# Mutating a minibinder against an RNA-binding protein

Target, an RNA-binding protein or one domain of it: MADAFADQSTTAPAGAATRARDTDDPARLDQLLALPKAHLVVDGYNVTKRGFGEMSLEQQRKRLITGLGGIAAQTGDEVTVVFDGAERMHGLPPTPRGVRVLFSRKGETADELIRRLVRAEPAGRPVVVVSSDREVADGVRRHGAYPLGADSLLRRLARS

Starting binder: MSKDEIARDILLILLEQLYDMGMSPEEIREAMKDHGPQFKDRLDFEEVFEEFLRIIREEEEAQ

All structures and binding outcomes described here came from prediction, not measurement.

## Ala7 to Ile and Arg42 to Tyr

With Ala7 to Ile and Arg42 to Tyr, the binder was predicted to grip the target worse than the starting design. Its Ala7 had grazed target Ala120, whose backbone accepted a hydrogen bond from Arg42 in a binder loop. The variant could not be placed reliably, leaving the cause open.

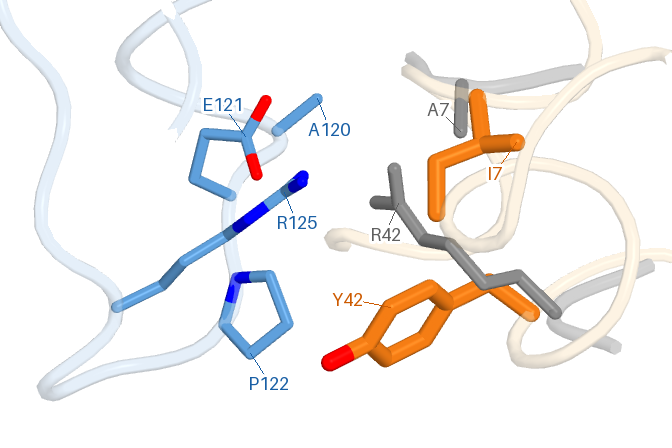
Ala7 to Ile and Arg42 to Tyr overlaid on the earlier pose, with old side chains gray, new ones orange, and target Ala120, Glu121, Pro122 and Arg125 blue. Dashes in these pictures mark polar contacts in a single prediction; the description keeps to bonds found in a majority of the models.

## Ile13 to Val and Glu16 to Met

According to the prediction, Ile13 to Val and Glu16 to Met made the binder far worse at holding the target, with no dependable pose. Both original residues lay on its first helix, brushing target Arg105. Removing an acid near that arginine may have cost electrostatic attraction.

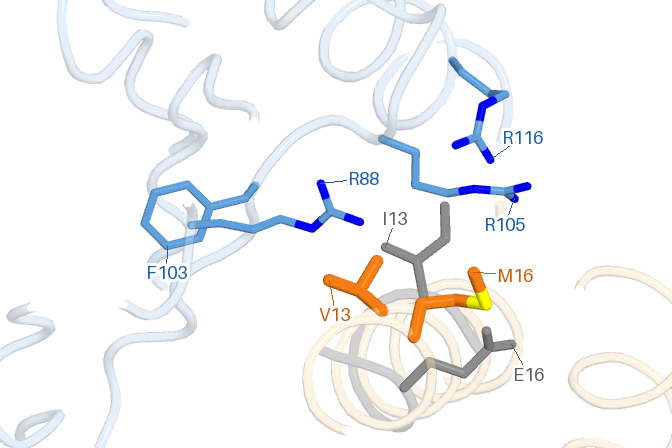
Ile13 to Val and Glu16 to Met, with target Phe103, Arg105 and Arg116.

## Ala7 to Gly and Arg42 to Ser

The form carrying Ala7 to Gly and Arg42 to Ser performed far worse in the prediction than the starting design, and its placement was uncertain. Glycine can loosen a helix, and serine may have been too short to reach the backbone of target Ala120.

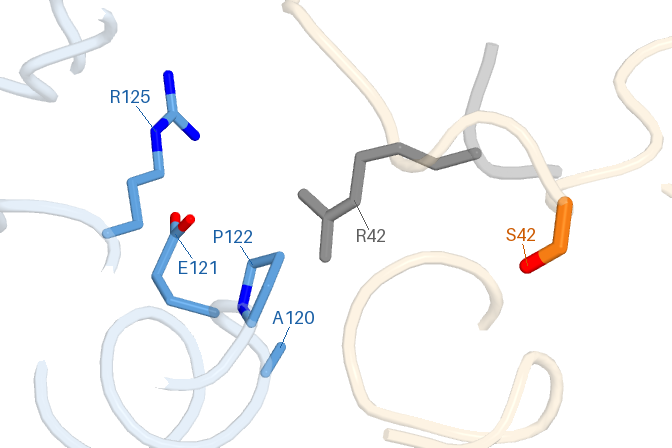
Arg42 to Ser overlaid on the earlier pose, with target Ala120, Glu121 and Pro122.

## His35 to Gln and Arg42 to Gln

Introducing His35 to Gln and Arg42 to Gln increased the binder's predicted affinity, and both loop mutations were carried forward. Gln42 preserved the hydrogen bond to the backbone of target Ala120 and also rested against target Pro122, while binder Ile10 gained contact with target Arg116. This packing may have outweighed the hydrogen bonds lost between the His35 backbone and target Arg100, and between binder Lys3 and target Arg119.

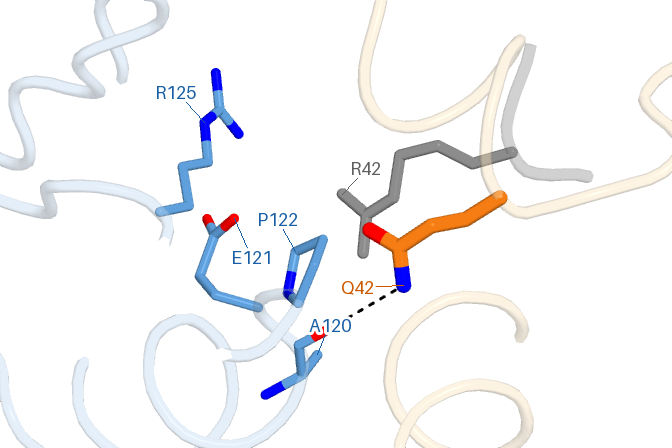
Arg42 to Gln, with target Ala120, Glu121 and Pro122.

## Ile10 to Ala and Leu14 to Val

When the binder took on Ile10 to Ala and Leu14 to Val, the computed result was a large loss of binding and no credible complex. On the first helix, Ile10 had lain against target Arg116 and Leu117, and Leu14 against target Arg100 and Leu102. Smaller side chains probably left this surface poorly covered.

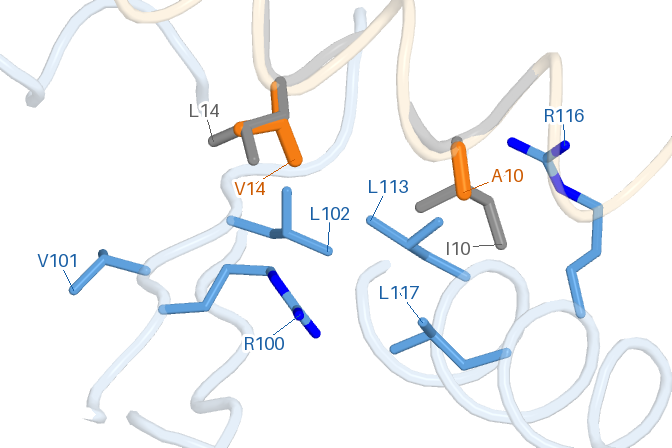
Ile10 to Ala and Leu14 to Val overlaid on the earlier pose, with target Arg100, Leu102, Arg116 and Leu117.

## Ala7 to Phe and Asp9 to Lys

With Ala7 to Phe and Asp9 to Lys, the modelled grip was much weaker and the pose unresolved. Binder Asp9 had formed a salt bridge with target Arg116, which lysine would tend to repel. Phenylalanine may also have fitted poorly beside target Ala120.

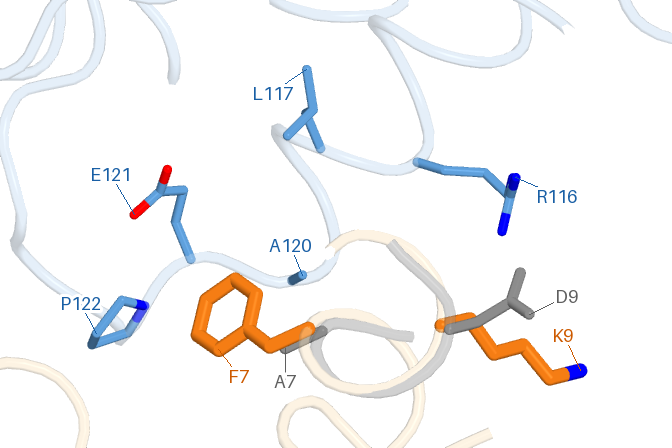
Ala7 to Phe and Asp9 to Lys overlaid on the earlier pose, with target Arg116, Leu117 and Ala120.

## Ile6 to Asn and Gln17 to Thr

By prediction, Ile6 to Asn and Gln17 to Thr left the binder far worse at holding the target, without a trustworthy pose. Its Ile6 had nestled among target Arg116, Arg119 and Ala120, while its Gln17 hydrogen-bonded to the target backbone at Val101 and Phe103. Asparagine was plausibly too polar for the first role, and threonine too short for the second.

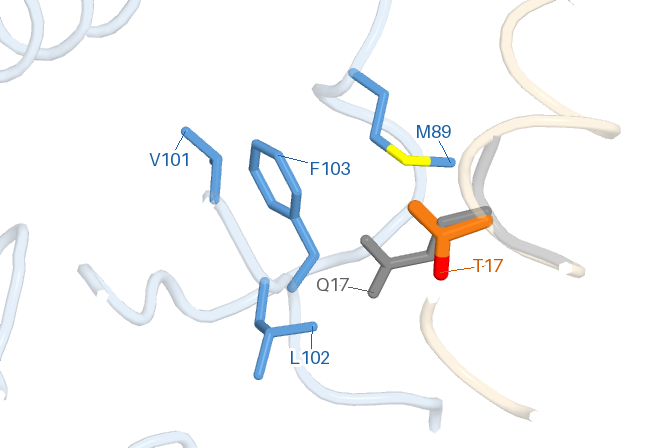
Gln17 to Thr overlaid on the earlier pose, with target Val101, Leu102 and Phe103.

## Ile13 to Gln and Met21 to Phe

The variant with Ile13 to Gln and Met21 to Phe was predicted to perform far better than the best design so far, and replaced it. Ile13 had simply leaned on target Arg105. Gln13 kept that contact and added hydrogen bonds to target Glu108, Arg116 and the Phe103 backbone, as suits an amide that can both donate and accept.

Phe21 extended the methionine's contact with target Met89 across a hydrophobic patch that included Leu92 and Phe103. Elsewhere, binder Lys3 regained its bond to target Arg119, while binder Glu16 lost a salt bridge to target Arg105. Either mutation, or both, could have driven the gain.

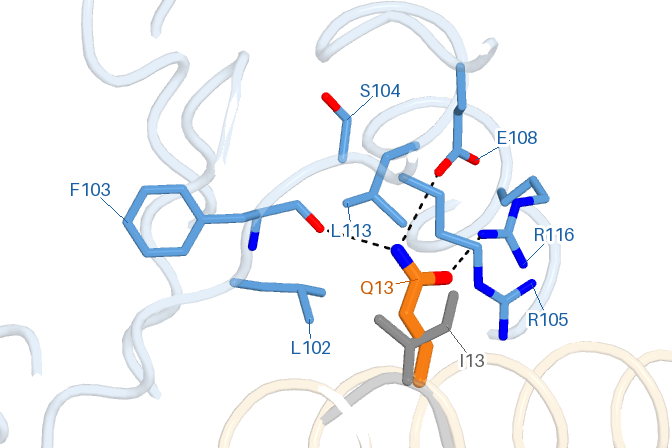
Ile13 to Gln, with target Phe103, Arg105, Glu108 and Arg116.

## Lys3 to Val and Gln38 to Asp

Introducing Lys3 to Val and Gln38 to Asp sharply decreased predicted affinity, and no reliable complex emerged. Binder Lys3 had hydrogen-bonded to the target backbone at Arg119 and Glu121, which a valine side chain cannot do. Replacing loop residue Gln38, which had rested on target Arg100, may also have contributed.

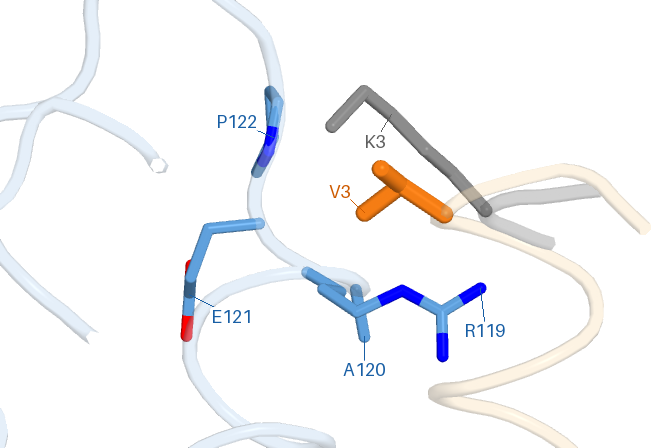
Lys3 to Val overlaid on the earlier pose, with target Arg119, Ala120 and Glu121.

## Ile10 to Met and Phe39 to Tyr

Taking on Ile10 to Met and Phe39 to Tyr brought a large loss of computed binding and an uncertain pose. Binder Ile10 had fitted against target Arg116 and Leu117, and binder Phe39 against target Ala120. Both mutations were conservative, suggesting that exact shape or polarity mattered at one site or both.

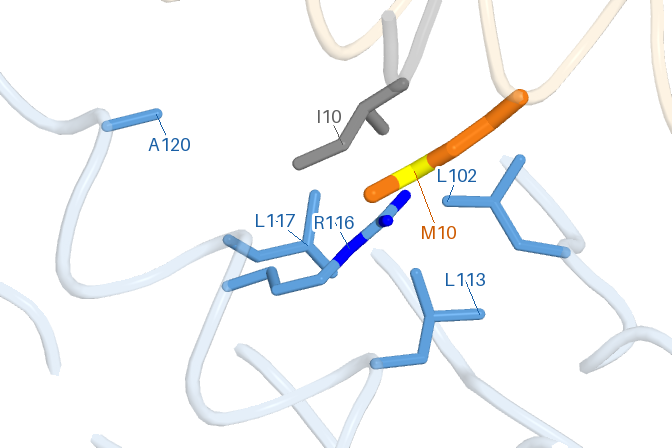
Ile10 to Met, with target Leu113, Arg116 and Leu117.

## Lys3 to Met and Asp9 to Trp

With Lys3 to Met and Asp9 to Trp, the binder was expected to grip far worse and could not be positioned convincingly. Its Asp9 had paired with target Arg105 and Arg116. Tryptophan lacks that charge, and methionine lacks the amine that bonded to the target backbone, so lost polar contacts were a likely cause.

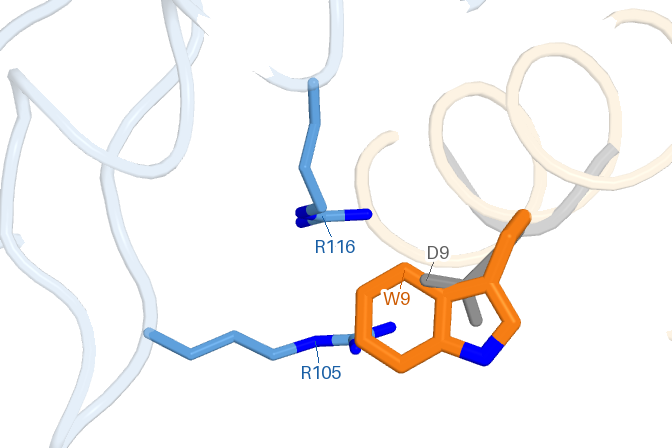
Asp9 to Trp overlaid on the earlier pose, with target Arg105 and Arg116.

## Ile6 to Asp and Gln35 to Glu

According to the prediction, Ile6 to Asp and Gln35 to Glu made the binder worse at holding the target. Asp6 formed a salt bridge with target Arg119 and still met Ala120, but gave up isoleucine's packing against target Arg116 and Arg119. Binder Glu35 only skimmed target Arg100, which also lost contact with binder Gly36 and Gln38. The new ion pair apparently did not repay these losses.

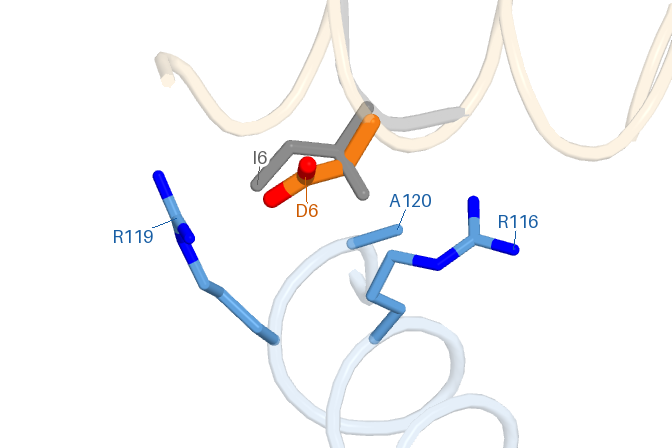
Ile6 to Asp, with target Arg116, Arg119 and Ala120.

## Ala7 to Gln and Gln38 to Phe

The form with Ala7 to Gln and Gln38 to Phe fared far worse in the prediction than the best design so far. Gln7 pressed on target Ala120, and Phe38 added target Glu78, Gly98 and Val99 to the existing Arg100 contact. However, binder Phe39 and Gln42 lost their hold on target Ala120, and Gln42 also left target Pro122, suggesting that the loop had been displaced.

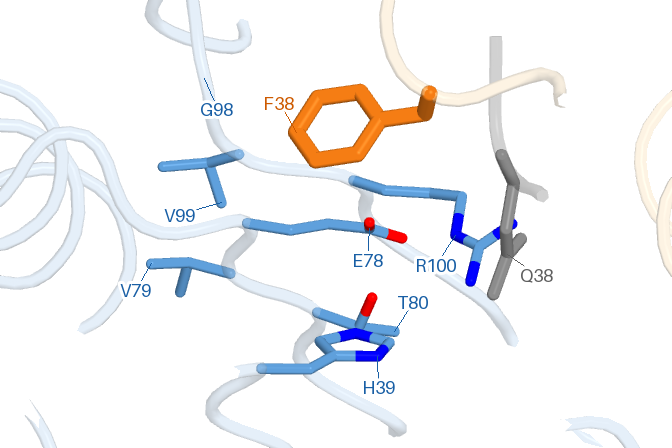
Gln38 to Phe, with target Glu78, Gly98, Val99 and Arg100.

## Gln13 to Ile and Pro37 to Ile

Introducing Gln13 to Ile and Pro37 to Ile greatly decreased modelled affinity. Ile13 still touched target Arg105, but the hydrogen bonds to target Phe103, Glu108 and Arg116 vanished. Ile37, like the proline, hardly met the target. Although binder Glu16 regained its salt bridge, losing the amide probably cost more, and a change in loop shape could not be excluded.

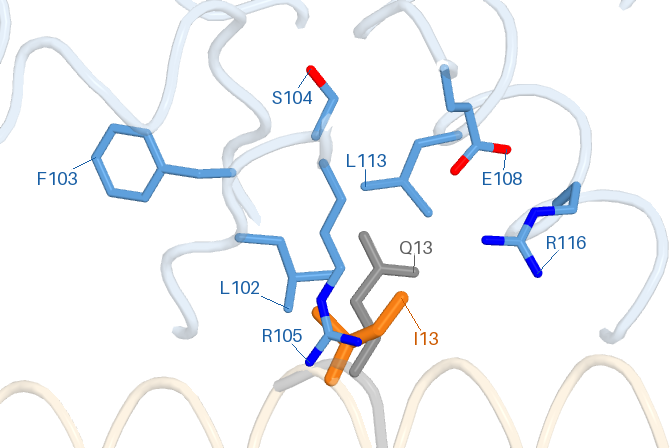
Gln13 to Ile, with target Phe103, Arg105, Glu108 and Arg116.

## Ile6 to Met and Asp34 to Phe

When the binder took on Ile6 to Met and Asp34 to Phe, predicted binding fell steeply and no pose was dependable. Phenylalanine could not reproduce the salt bridge from loop residue Asp34 to target Arg97. Flexible methionine may also have matched target Arg116, Arg119 and Ala120 less well than branched isoleucine.

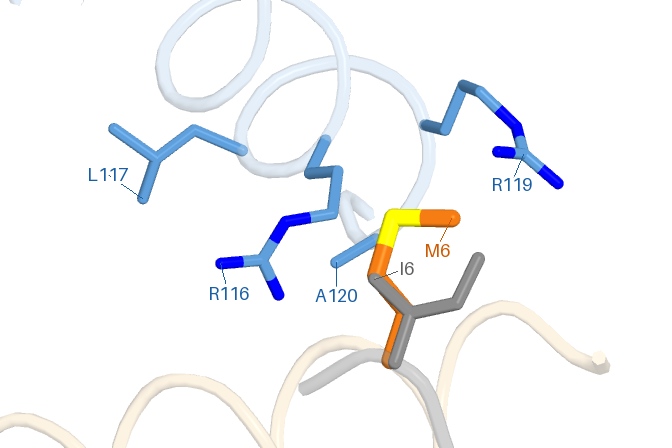
Ile6 to Met overlaid on the earlier pose, with target Arg116, Arg119 and Ala120.

## Ala7 to Glu and Phe21 to Trp

With Ala7 to Glu and Phe21 to Trp, the computed grip was far poorer and the binder's position unclear. Tryptophan may have been too bulky for the target patch of Met89, Leu92 and Phe103. Alternatively, glutamate may have been a poor substitute for alanine beside target Ala120.

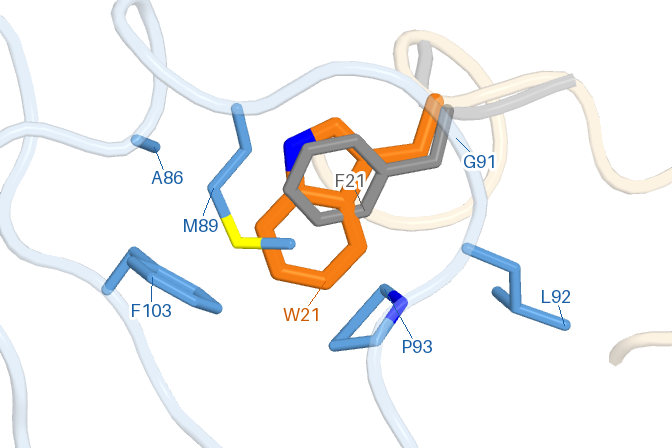
Phe21 to Trp overlaid on the earlier pose, with target Met89, Leu92 and Phe103.

## Gln17 to Glu and Asp34 to Pro

In the prediction, Gln17 to Glu and Asp34 to Pro made the binder much worse at holding the target, with no convincing complex. Binder Gln17 had bonded to the backbone of target Phe103, probably as a donor, a role that charged glutamate cannot fill. Proline meanwhile removed the acid that had paired with target Arg97.

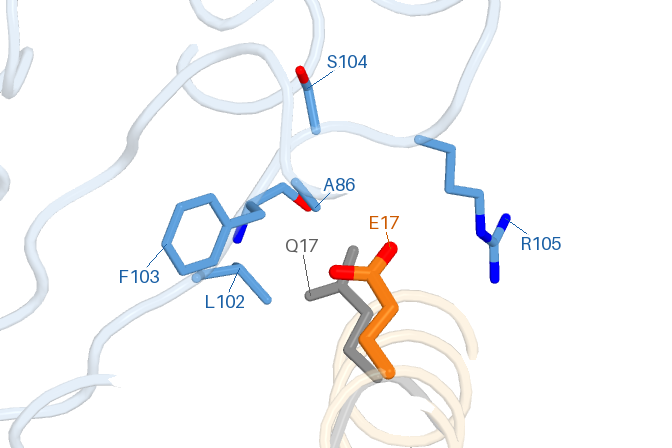
Gln17 to Glu overlaid on the earlier pose, with target Leu102, Phe103 and Ser104.

## Gln38 to Phe and Gln42 to Arg

The variant with Gln38 to Phe and Gln42 to Arg was predicted to perform better than the best design so far, and both mutations were kept. Whereas Gln38 had rested on target Arg100, Phe38 settled among target His39, Leu117, Ala120 and Glu121, its backbone hydrogen-bonding to target Glu78. The restored Arg42 maintained the bond to target Ala120 but gave up the Pro122 contact.

Binder Pro37 now lay against target Glu78 and Arg125, and binder Ile10 reached target Leu113. Phe38 had occupied a different site when accompanied by Gln7 and Gln42, so its value seemed to depend on its neighbors.

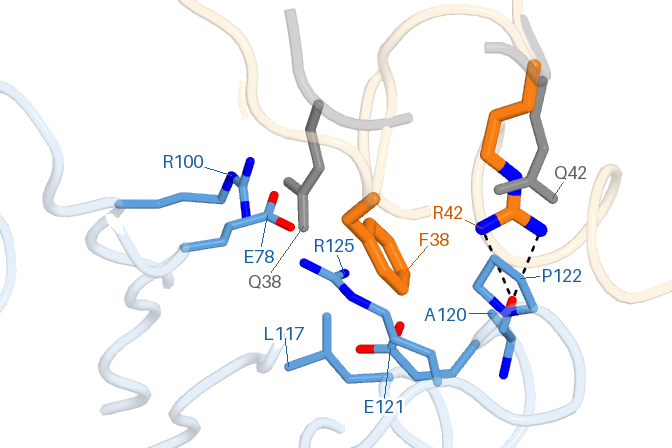
Gln38 to Phe and Gln42 to Arg, with the old binder overlaid on the new pose beside target Glu78, Leu117, Ala120 and Glu121.

## The final design

This last variant was the best overall, with predicted binding far better than at the start. It retained Ile13 to Gln, Met21 to Phe, His35 to Gln and Gln38 to Phe.

Final binder: MSKDEIARDILLQLLEQLYDFGMSPEEIREAMKDQGPFFKDRLDFEEVFEEFLRIIREEEEAQ

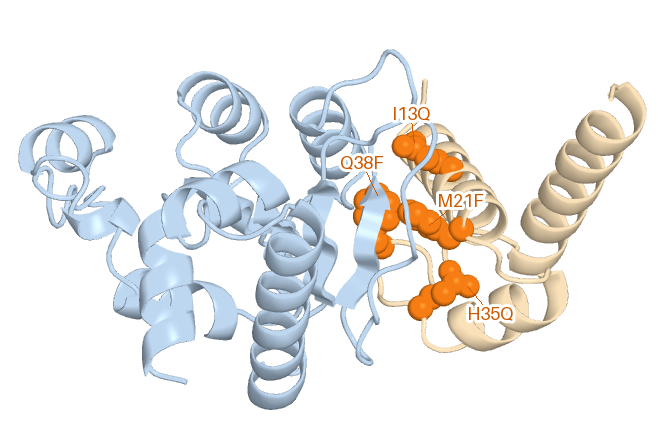
The final complex, with the target pale blue, the binder pale orange and side chains that differ from the start as orange spheres.

## What the target wants from a binder

The predictions favored a first helix that interleaved polar and nonpolar contacts. On the polar side, they preferred binder Lys3 and Gln17 for exposed target backbone, an acid at binder position 9 for target Arg105 and Arg116, and binder Gln13 between target Phe103, Glu108 and Arg116. For packing, they preferred branched hydrophobic side chains at binder positions 6, 10 and 14, and Phe21 on the target patch around Leu92. In the binder loop, they favored Phe38 against target Leu117, with a long hydrogen-bond donor, arginine or glutamine, at position 42.

The predictions disfavored variants that replaced binder Ala7, reshaped Ile6 or Ile10, enlarged Phe21, removed the acids at 9 or 34, or gave up lysine at 3 or the amides at 13 and 17. Because mutations came in pairs, these preferences for individual positions remain inferences.